# Substitutions in a minibinder against a DUF86 domain-containing protein

A phenylalanine near the N terminus of the target, a DUF86 domain-containing protein from Epsilonproteobacteria, was the most distinctive residue of the site: side chains from two helices of the 91-residue starting minibinder gathered around it. All structures and effects described here came from computation, and none was measured in an experiment.

Target sequence: MLLKTIFYMLERDNSLYVVDIFIACDKISRYTKRFNNAQDFLYSELEWDATIRELEIIGEATNSLLKSNAVDAKYRRIVDFRNQIIHGYFGVDENIVWDIVTKKLDLYLYDLRSLSINLSDAIELAKIENSKNKNILSLLNNLEKMSKENN

Starting binder sequence: MTDREIMVKFVALLLKHFGMTPEEAAAFLEENGIETFEDLIEFLEEDLEEFIEENPGDEDAIEDATDEYRMLKRRARPLGDVLEAARRARQ

In silico complex, binder last:
Amino acid sequence: MLLKTIFYMLERDNSLYVVDIFIACDKISRYTKRFNNAQDFLYSELEWDATIRELEIIGEATNSLLKSNAVDAKYRRIVDFRNQIIHGYFGVDENIVWDIVTKKLDLYLYDLRSLSINLSDAIELAKIENSKNKNILSLLNNLEKMSKENN
Amino acid sequence: MTDREIMVKFVALLLKHFGMTPEEAAAFLEENGIETFEDLIEFLEEDLEEFIEENPGDEDAIEDATDEYRMLKRRARPLGDVLEAARRARQ
């Protein structure tokens, strides 16, 4: 009954979405670090495919944040790109992906850090989920430290 | 944290905007017989199916509810898998 009410309202705690976006951006940063241009990145195959999947996750989480008015409408572009990925009707432009991963995501993370959202519980759950991933645990510890300093 | 406490925290985050306390989340799990994350995922799937049946033709609402279910499952399943692996390692 209560969850039925939630689906009718489609309201959730935004902290889960914010933590998902930070994790996905951390993964993308590590996947893309060794490349100097869009074309080498495109033809990497593994790093390209992994980044596309993380951008899909970011788009889904961003769509939820936009619906709750938690982030600026300009971030609709990330959702529109996720929709292009899902539909598969159009080739994914490597120059657009390169611009997103090298410029747009860092700006987005700065805006997300300014949100007045308590991330403590979502971070704790993410640490349990990622207990064997040192890179993600390091990100979550850093994010937790920043969250406490802003409180 | 026990497996139960982890699940309570996840559900409380789900329903935080409705003012649900950890105690109310625990009561929700007990009332609905939800003991594992797999049980939770099954509960959410059935609730989504009911939502779709009750909202025929509302494509936007159905898409939103389906996206939410996918997001919840993407977080709940790995938590359930980690807890199951940890439980088996102790035996």
């Amino acid at each position: 009954m209560l969850l039925k009410t939630i689906f009718y309202m489609l309201e959730r705690d935004n902290s889960l979405y914010v933590v998902d976006i930070f994790i996905a951006c951390d993964k993308i940063s590590r996947y893309t670090k060794r490349f100097n241009n869009a074309q080498d990145f495109l033809y990497s195959e593994l790093e390209w495919d992994a980044t596309i999947r993380e951008l899909e996750i970011i788009g889904e989480a961003t769509n939820s944040l936009l619906k709750s008015n938690a982030v600026d409408a300009k971030y609709r572009r990330i959702v529109d790109f996720r929709n292009q990925i899902i539909h598969g009707y159009f080739g994914v432009d490597e120059n657009i992906v390169w611009d997103i991963v090298t410029k747009k995501l860092d700006l987005y993370l700065y805006d997300l850090r300014s949100l007045s959202i308590n991330l403590s519980d979502a971070i704790e759950l993410a640490k349990i989920e990622n207990s064997k991933n040192k890179n993600i645990l390091s990100l979550l510890n850093n994010l937790e430290k920043m969250s406490k300093e802003n409180n | 944290m026990t497996d139960r406490e982890i699940m309570v925290k996840f559900v409380a985050l789900l329903l935080k905007h409705f003012g649900m306390t950890p105690e109310e989340a625990a009561a929700f799990l007990e009332e609905n017989g939800i003991e594992t994350f797999e049980d939770l995922i099954e509960f959410l799937e059935e609730d989504l199916e009911e939502f779709i049946e009750e909202n025929p033709g509302d494509e936007d609402a159905i898409e939103d509810a389906t996206d939410e279910y996918r997001m919840l499952k993407r977080r709940a399943r790995p938590l359930g898998d980690v807890l199951e692996a940890a439980r088996r390692a102790r035996q």

Binder helices 3 and 4 met this residue, target Phe7, while helices 1 and 4 lay against the target helix bearing Leu125, Ile128 and Glu129. Each mutant was made from the best binder so far, the incumbent, and compared with it.

## 1. Glu50Asp

Glu50Asp was strongly favored by the calculation and became the incumbent. The glutamate, in binder helix 3, had no stable target contact, and the shorter aspartate only grazed target Thr5. Elsewhere, binder Leu13 and Leu14 gained packing against target Leu125, and binder Phe18 against target Arg12. The benefit may have been indirect, since the local contacts did not explain it.

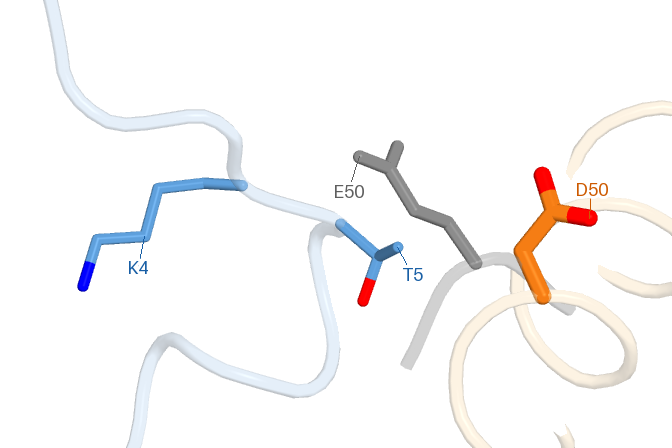
Glu50Asp near target Lys4 and Thr5, with the old side chain in gray, the new one in orange and target residues in blue. In every panel, a dashed line is a polar contact in that particular model; only those that persist from model to model count as bonds in the text.

## 2. His17Arg

His17Arg was expected to give a much weaker binder and was set aside. The histidine, in helix 1, had rested against target Arg12, Leu16 and Tyr17, with hydrogen bonds to Tyr17 and the Asp13 backbone. The longer, charged arginine instead formed a salt bridge with target Glu11, and the binder shifted. That ion pair was probably poor compensation for a closely fitted polar site.

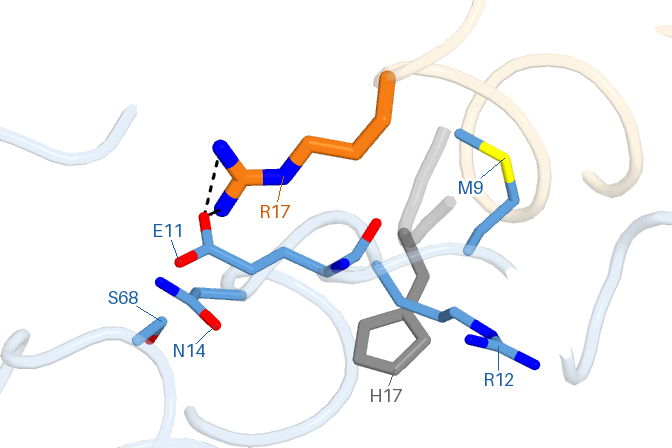
His17Arg with target Met9, Glu11, Arg12, Asn14 and Ser68, the old binder superimposed on the new pose.

## 3. Met20Phe + Asp50Leu + Leu79Ser

Met20Phe + Asp50Leu + Leu79Ser was heavily disfavored, and no reliable placement on the target emerged. Binder Met20, in a loop, had contacted target Ile6 and Met9, Asp50 had grazed target Thr5, and Leu79 in helix 4 had covered target Leu125, Ile128 and Glu129. A small polar serine plausibly suited that largely nonpolar patch poorly, but its effect was not isolated.

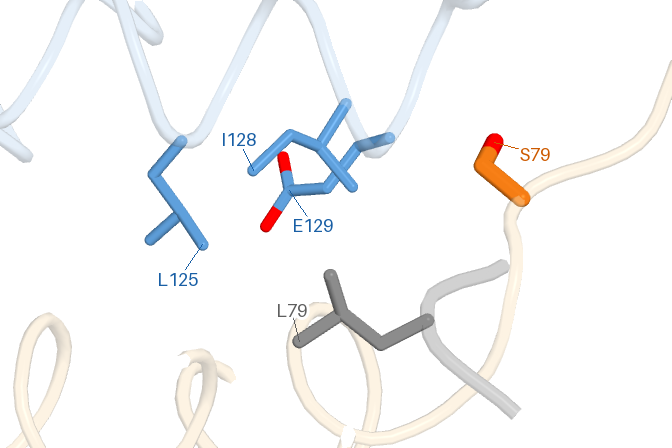
Leu79Ser overlaid on the earlier pose, beside target Leu125, Ile128 and Glu129.

## 4. Leu44Met + Met71Ile + Arg75Asn

Leu44Met + Met71Ile + Arg75Asn was expected to hurt severely, and the bound arrangement was uncertain. Binder Leu44 in helix 3 had touched target Ile6. In helix 4, Met71 had touched target Leu16, and Arg75 had bridged target Asp20 and Glu129. A short, neutral asparagine cannot form those salt bridges, which was one possible cause.

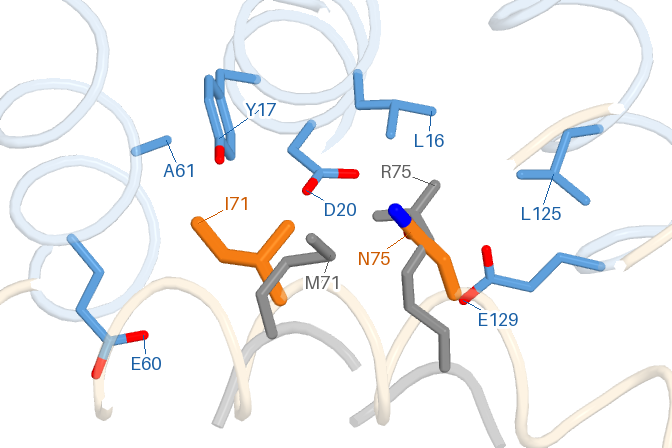
Arg75Asn and Met71Ile among target residues including Leu16, Tyr17, Asp20 and Glu129.

## 5. Asp47Pro + Tyr69Leu + Arg74Lys

With Asp47Pro + Tyr69Leu + Arg74Lys, a far weaker binder was expected, and no dependable complex was obtained. Binder Asp47 and Tyr69 had both contacted target Phe7, with Asp47 also hydrogen bonding to the target Ile6 backbone. Binder Arg74 had paired with target Asp20 and Glu60. Proline may have distorted helix 3, although losing the aromatic ring or the guanidinium group from helix 4 could also have mattered.

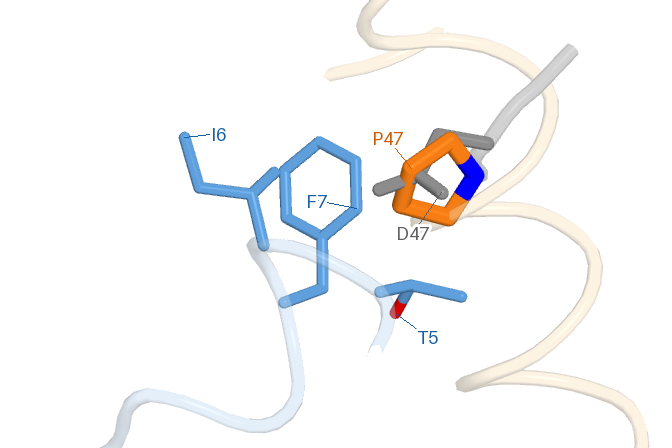
Asp47Pro overlaid on the earlier pose, beside target Thr5, Ile6 and Phe7.

## 6. Phe10Tyr + His17Arg + Phe18Tyr

Phe10Tyr + His17Arg + Phe18Tyr, all in helix 1, was expected to be a much stronger binder and was carried forward. The tyrosines kept the packing of the phenylalanines, position 10 against target Ile128 and position 18 against target Ile6, Met9 and Arg12. Binder Arg17 now retained the histidine's packing and its bonds to the target Asp13 backbone, despite the nearby positive charge of target Arg12. It hydrogen bonded to target Ser64 in place of Tyr17. Binder Phe28, Phe43 and Leu44 also gained contact with target Leu3.

Because His17Arg alone had been disfavored, one or both tyrosines probably changed how the arginine was accommodated.

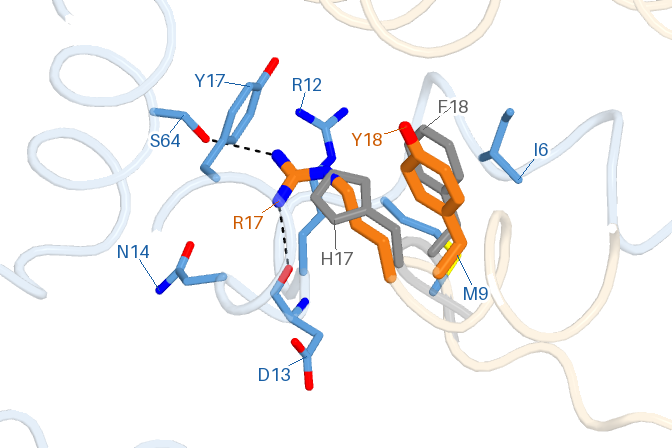
His17Arg and Phe18Tyr with target residues including Ile6, Met9, Arg12, Asp13, Tyr17 and Ser64.

## 7. Arg17Tyr

Arg17Tyr was sharply disfavored by the calculation. The new ring lay against target Glu11 and Arg12, giving up the packing with target Leu16 and Tyr17 and the hydrogen bonds to Asp13 and Ser64. A bulky, rigid side chain apparently could not follow the arginine into this site.

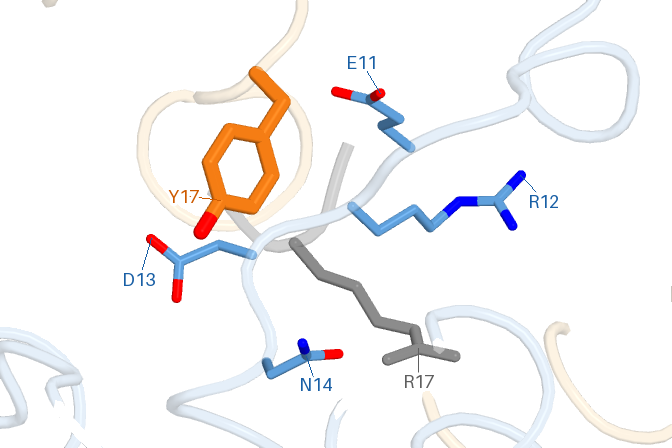
Arg17Tyr with target Glu11 through Asn14, the old binder superimposed on the new pose.

## 8. Asn55Ser

Asn55Ser was expected to hurt greatly. The asparagine, in the loop after binder helix 3, had hydrogen bonded to target Tyr8, which the serine scarcely reached, probably because it was too short. Binder Arg17 also lost contacts with target Arg12, Asp13 and Tyr17, although binder Tyr10 gained others with target Leu125 and Glu129.

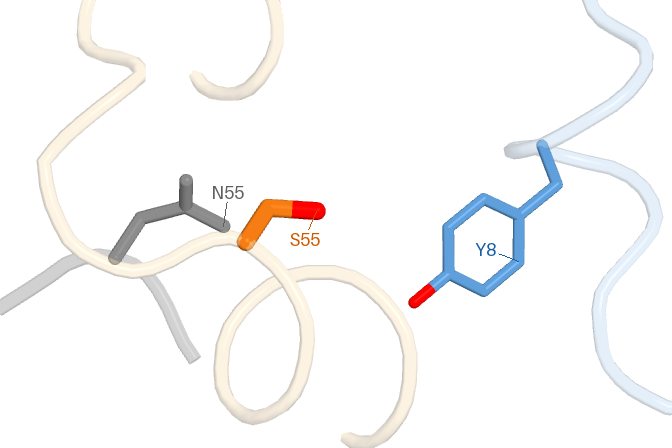
Asn55Ser beside target Tyr8.

## 9. Met71Ala

Met71Ala gave what was expected to be a much weaker binder. The methionine had extended from helix 4 to the ring of target Tyr17, whereas alanine made only marginal contact. Removing this nonpolar bulk likely left the interface underfilled. Binder Leu13 also lost its packing against target Glu124 and Leu125.

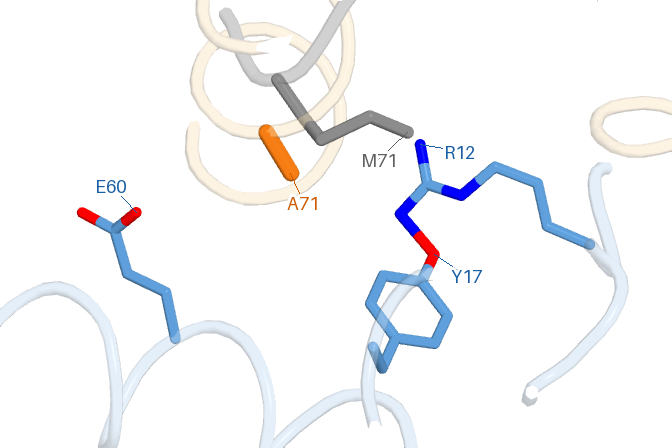
Met71Ala with target Arg12, Tyr17 and Glu60.

## 10. Glu24Trp

Glu24Trp was disfavored by the calculation. Neither side chain at this helix 2 position held a consistent target contact, so local chemistry offered no clear explanation. The binder shifted, its Leu15 and Tyr18 meeting target Leu2 while its Leu13 and Leu14 left target Glu124 and Leu125, respectively.

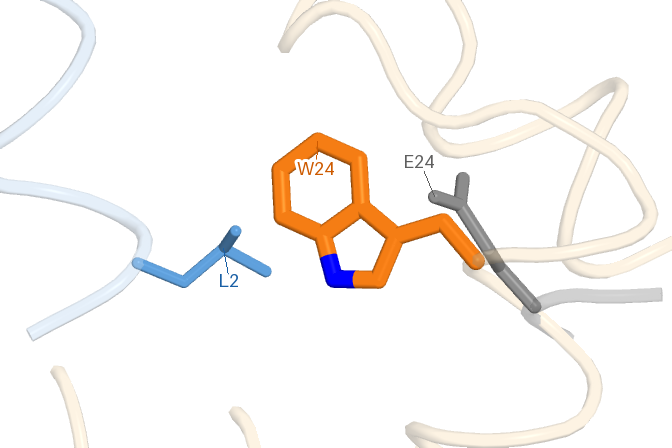
Glu24Trp near target Leu2.

## 11. Phe28Val + Phe51Met + Arg75Val

Phe28Val + Phe51Met + Arg75Val was expected to hurt badly, and the mutant could not be positioned with confidence. Binder Phe28 had lain against target Leu3, and binder Phe51 against target Phe7 and Tyr8. Both rings were removed together with the charge that paired binder Arg75 with target Asp20 and Glu129, so any of these losses could have contributed.

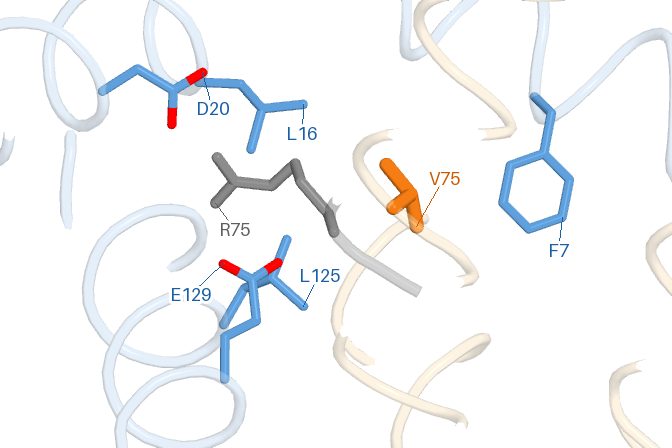
Arg75Val with target Phe7, Leu16, Asp20, Leu125 and Glu129.

## 12. Arg17Lys

Arg17Lys was strongly disfavored. Lysine touched target Asp13 but reproduced neither the arginine's hydrogen bonds nor its wider packing, and binder Glu68 lost its salt bridge to target Arg12. Positive charge alone thus seemed insufficient. Since histidine had also occupied this site, shape and hydrogen bonding probably mattered more.

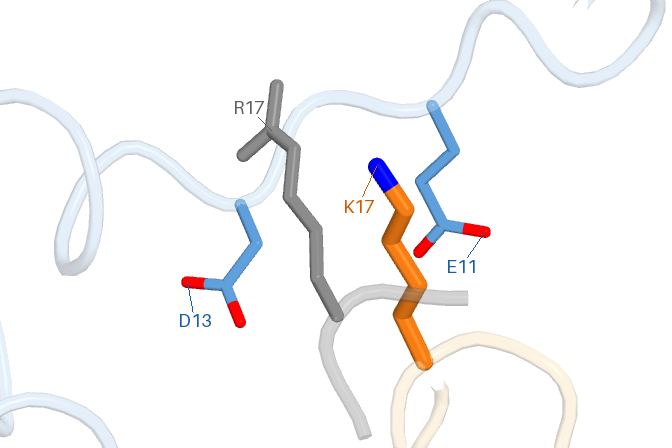
Arg17Lys with target Glu11 and Asp13, the old binder superimposed on the new pose.

## 13. Tyr10Arg

Tyr10Arg was expected to yield a weaker binder. The arginine kept the tyrosine's contact with target Ile128 and added packing with Leu125 and a salt bridge to Glu129. Further along helix 1, however, binder Arg17 lost its packing against target Arg12 and its backbone-to-backbone bond with target Asp13. Those losses may have outweighed the local gains.

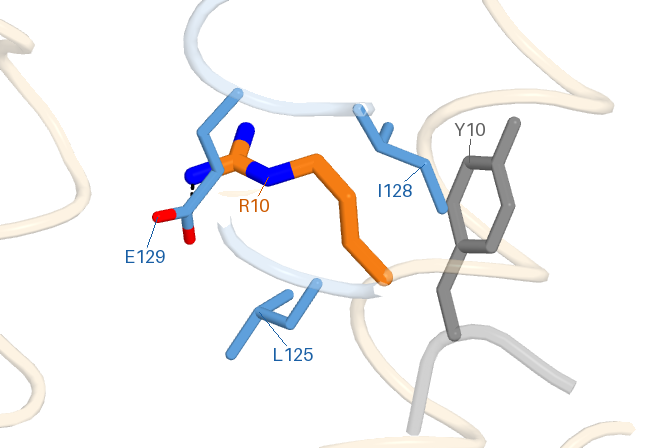
Tyr10Arg with target Leu125, Ile128 and Glu129.

## 14. Leu15Phe

Leu15Phe was expected to help, and this mutant became the incumbent. The helix 1 leucine had contacted target Leu3, whereas the phenylalanine only brushed target Ile6. Binder Leu44 likewise switched from target Leu3 to Ile6. The larger ring may have adjusted the surrounding nonpolar packing, as its own contact hardly accounted for the gain.

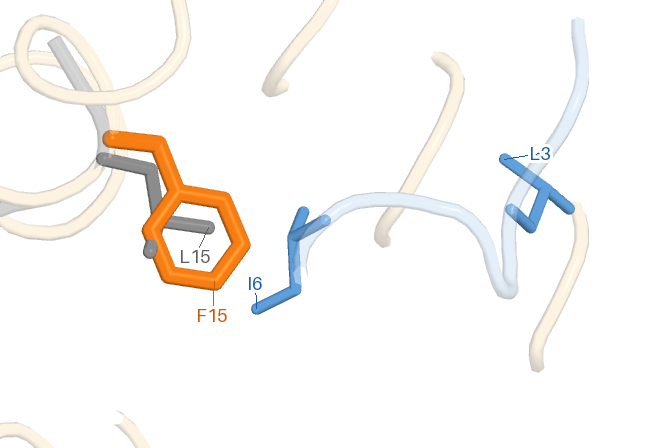
Leu15Phe with target Leu3 and Ile6.

## 15. Ala65Leu + Glu68Trp + Met71Tyr

Ala65Leu + Glu68Trp + Met71Tyr was disfavored by a wide margin. Binder positions 65 and 68 left target Phe7 for Ile6 and Met9, respectively, and the salt bridge from Glu68 to target Arg12 disappeared. Binder Tyr71 stayed against target Tyr17 and added a hydrogen bond to Asp20. The binder moved, suggesting that this face of helix 4 could not accept so much added bulk.

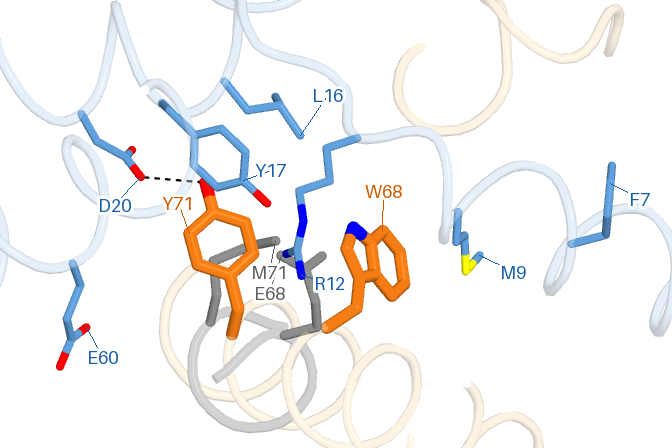
Glu68Trp and Met71Tyr with target residues including Phe7, Met9, Arg12, Tyr17 and Asp20.

## 16. Asn32Ile + Phe43Asp + Glu46Leu

Asn32Ile + Phe43Asp + Glu46Leu was expected to be a far weaker binder. Position 32 in helix 2 lost a faint contact with target Leu3, and position 46 in helix 3 had no lasting contact before or after. Binder Phe43 had packed against target Leu3, which the aspartate hardly touched. A charge beside that nonpolar residue was a plausible but unisolated cause. Binder Arg17 also lost hydrogen bonds to target Asp13 and Ser64.

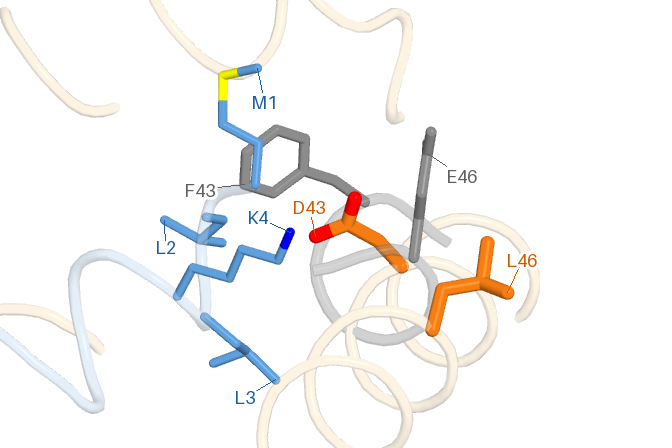
Phe43Asp and Glu46Leu near target Met1 through Lys4.

## 17. Asp64Glu

Asp64Glu was expected to hurt and was not kept. The helix 4 aspartate had formed salt bridges with target Arg12 and Lys67, but the glutamate only skimmed both. With the charge unchanged, the extra methylene probably carried the carboxylate out of position.

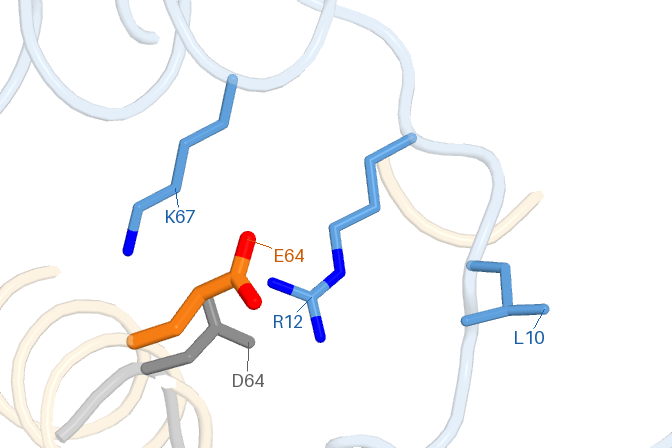
Asp64Glu with target Leu10, Arg12 and Lys67.

## The final design and the preferences of the target

The best design was mutant 14, carrying Phe10Tyr + Leu15Phe + His17Arg + Phe18Tyr + Glu50Asp. It was strongly favored over the starting binder, and its interface was predicted with confidence.

Final binder sequence: MTDREIMVKYVALLFKRYGMTPEEAAAFLEENGIETFEDLIEFLEEDLEDFIEENPGDEDAIEDATDEYRMLKRRARPLGDVLEAARRARQ

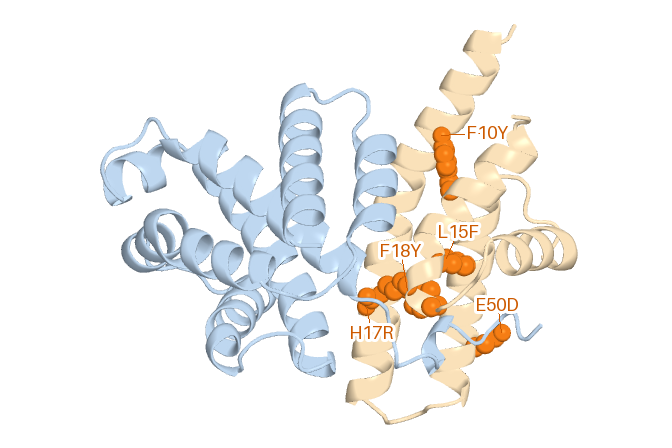
The final complex, with the target in pale blue, the binder in pale orange and side chains differing from the start as orange spheres.

On binder helix 1, the predictions favored a residue at position 17 that packed against target Arg12, Leu16 and Tyr17 while bonding to the Asp13 backbone. Arginine did so alongside binder Tyr10 and Tyr18, but not with the original phenylalanines. Binder Phe15 and Asp50 were also preferred, despite little direct contact.

The favored models covered the target's hydrophobic residues with nonpolar and aromatic side chains. Binder Leu48, Phe51, Ala65 and Tyr69 surrounded target Phe7, binder Phe28 and Phe43 met target Leu3, and binder Met71 met target Tyr17. Binder Tyr10, Leu13, Leu14 and Leu79 covered the patch at target Leu125 and Ile128.

Polar partners appeared to need suitable reach: binder Asn55 for target Tyr8, and binder Asp64 for target Arg12 and Lys67. Binder Glu68 also paired with target Arg12, and binder Arg74 and Arg75 with target Asp20, though these three were changed only in combinations. The predictions argued against shortening binder positions 55 or 71, lengthening 64, and placing lysine or tyrosine at 17, arginine at 10 or tryptophan at 24. They also disfavored combined substitutions that stripped away aromatic packing or salt bridges.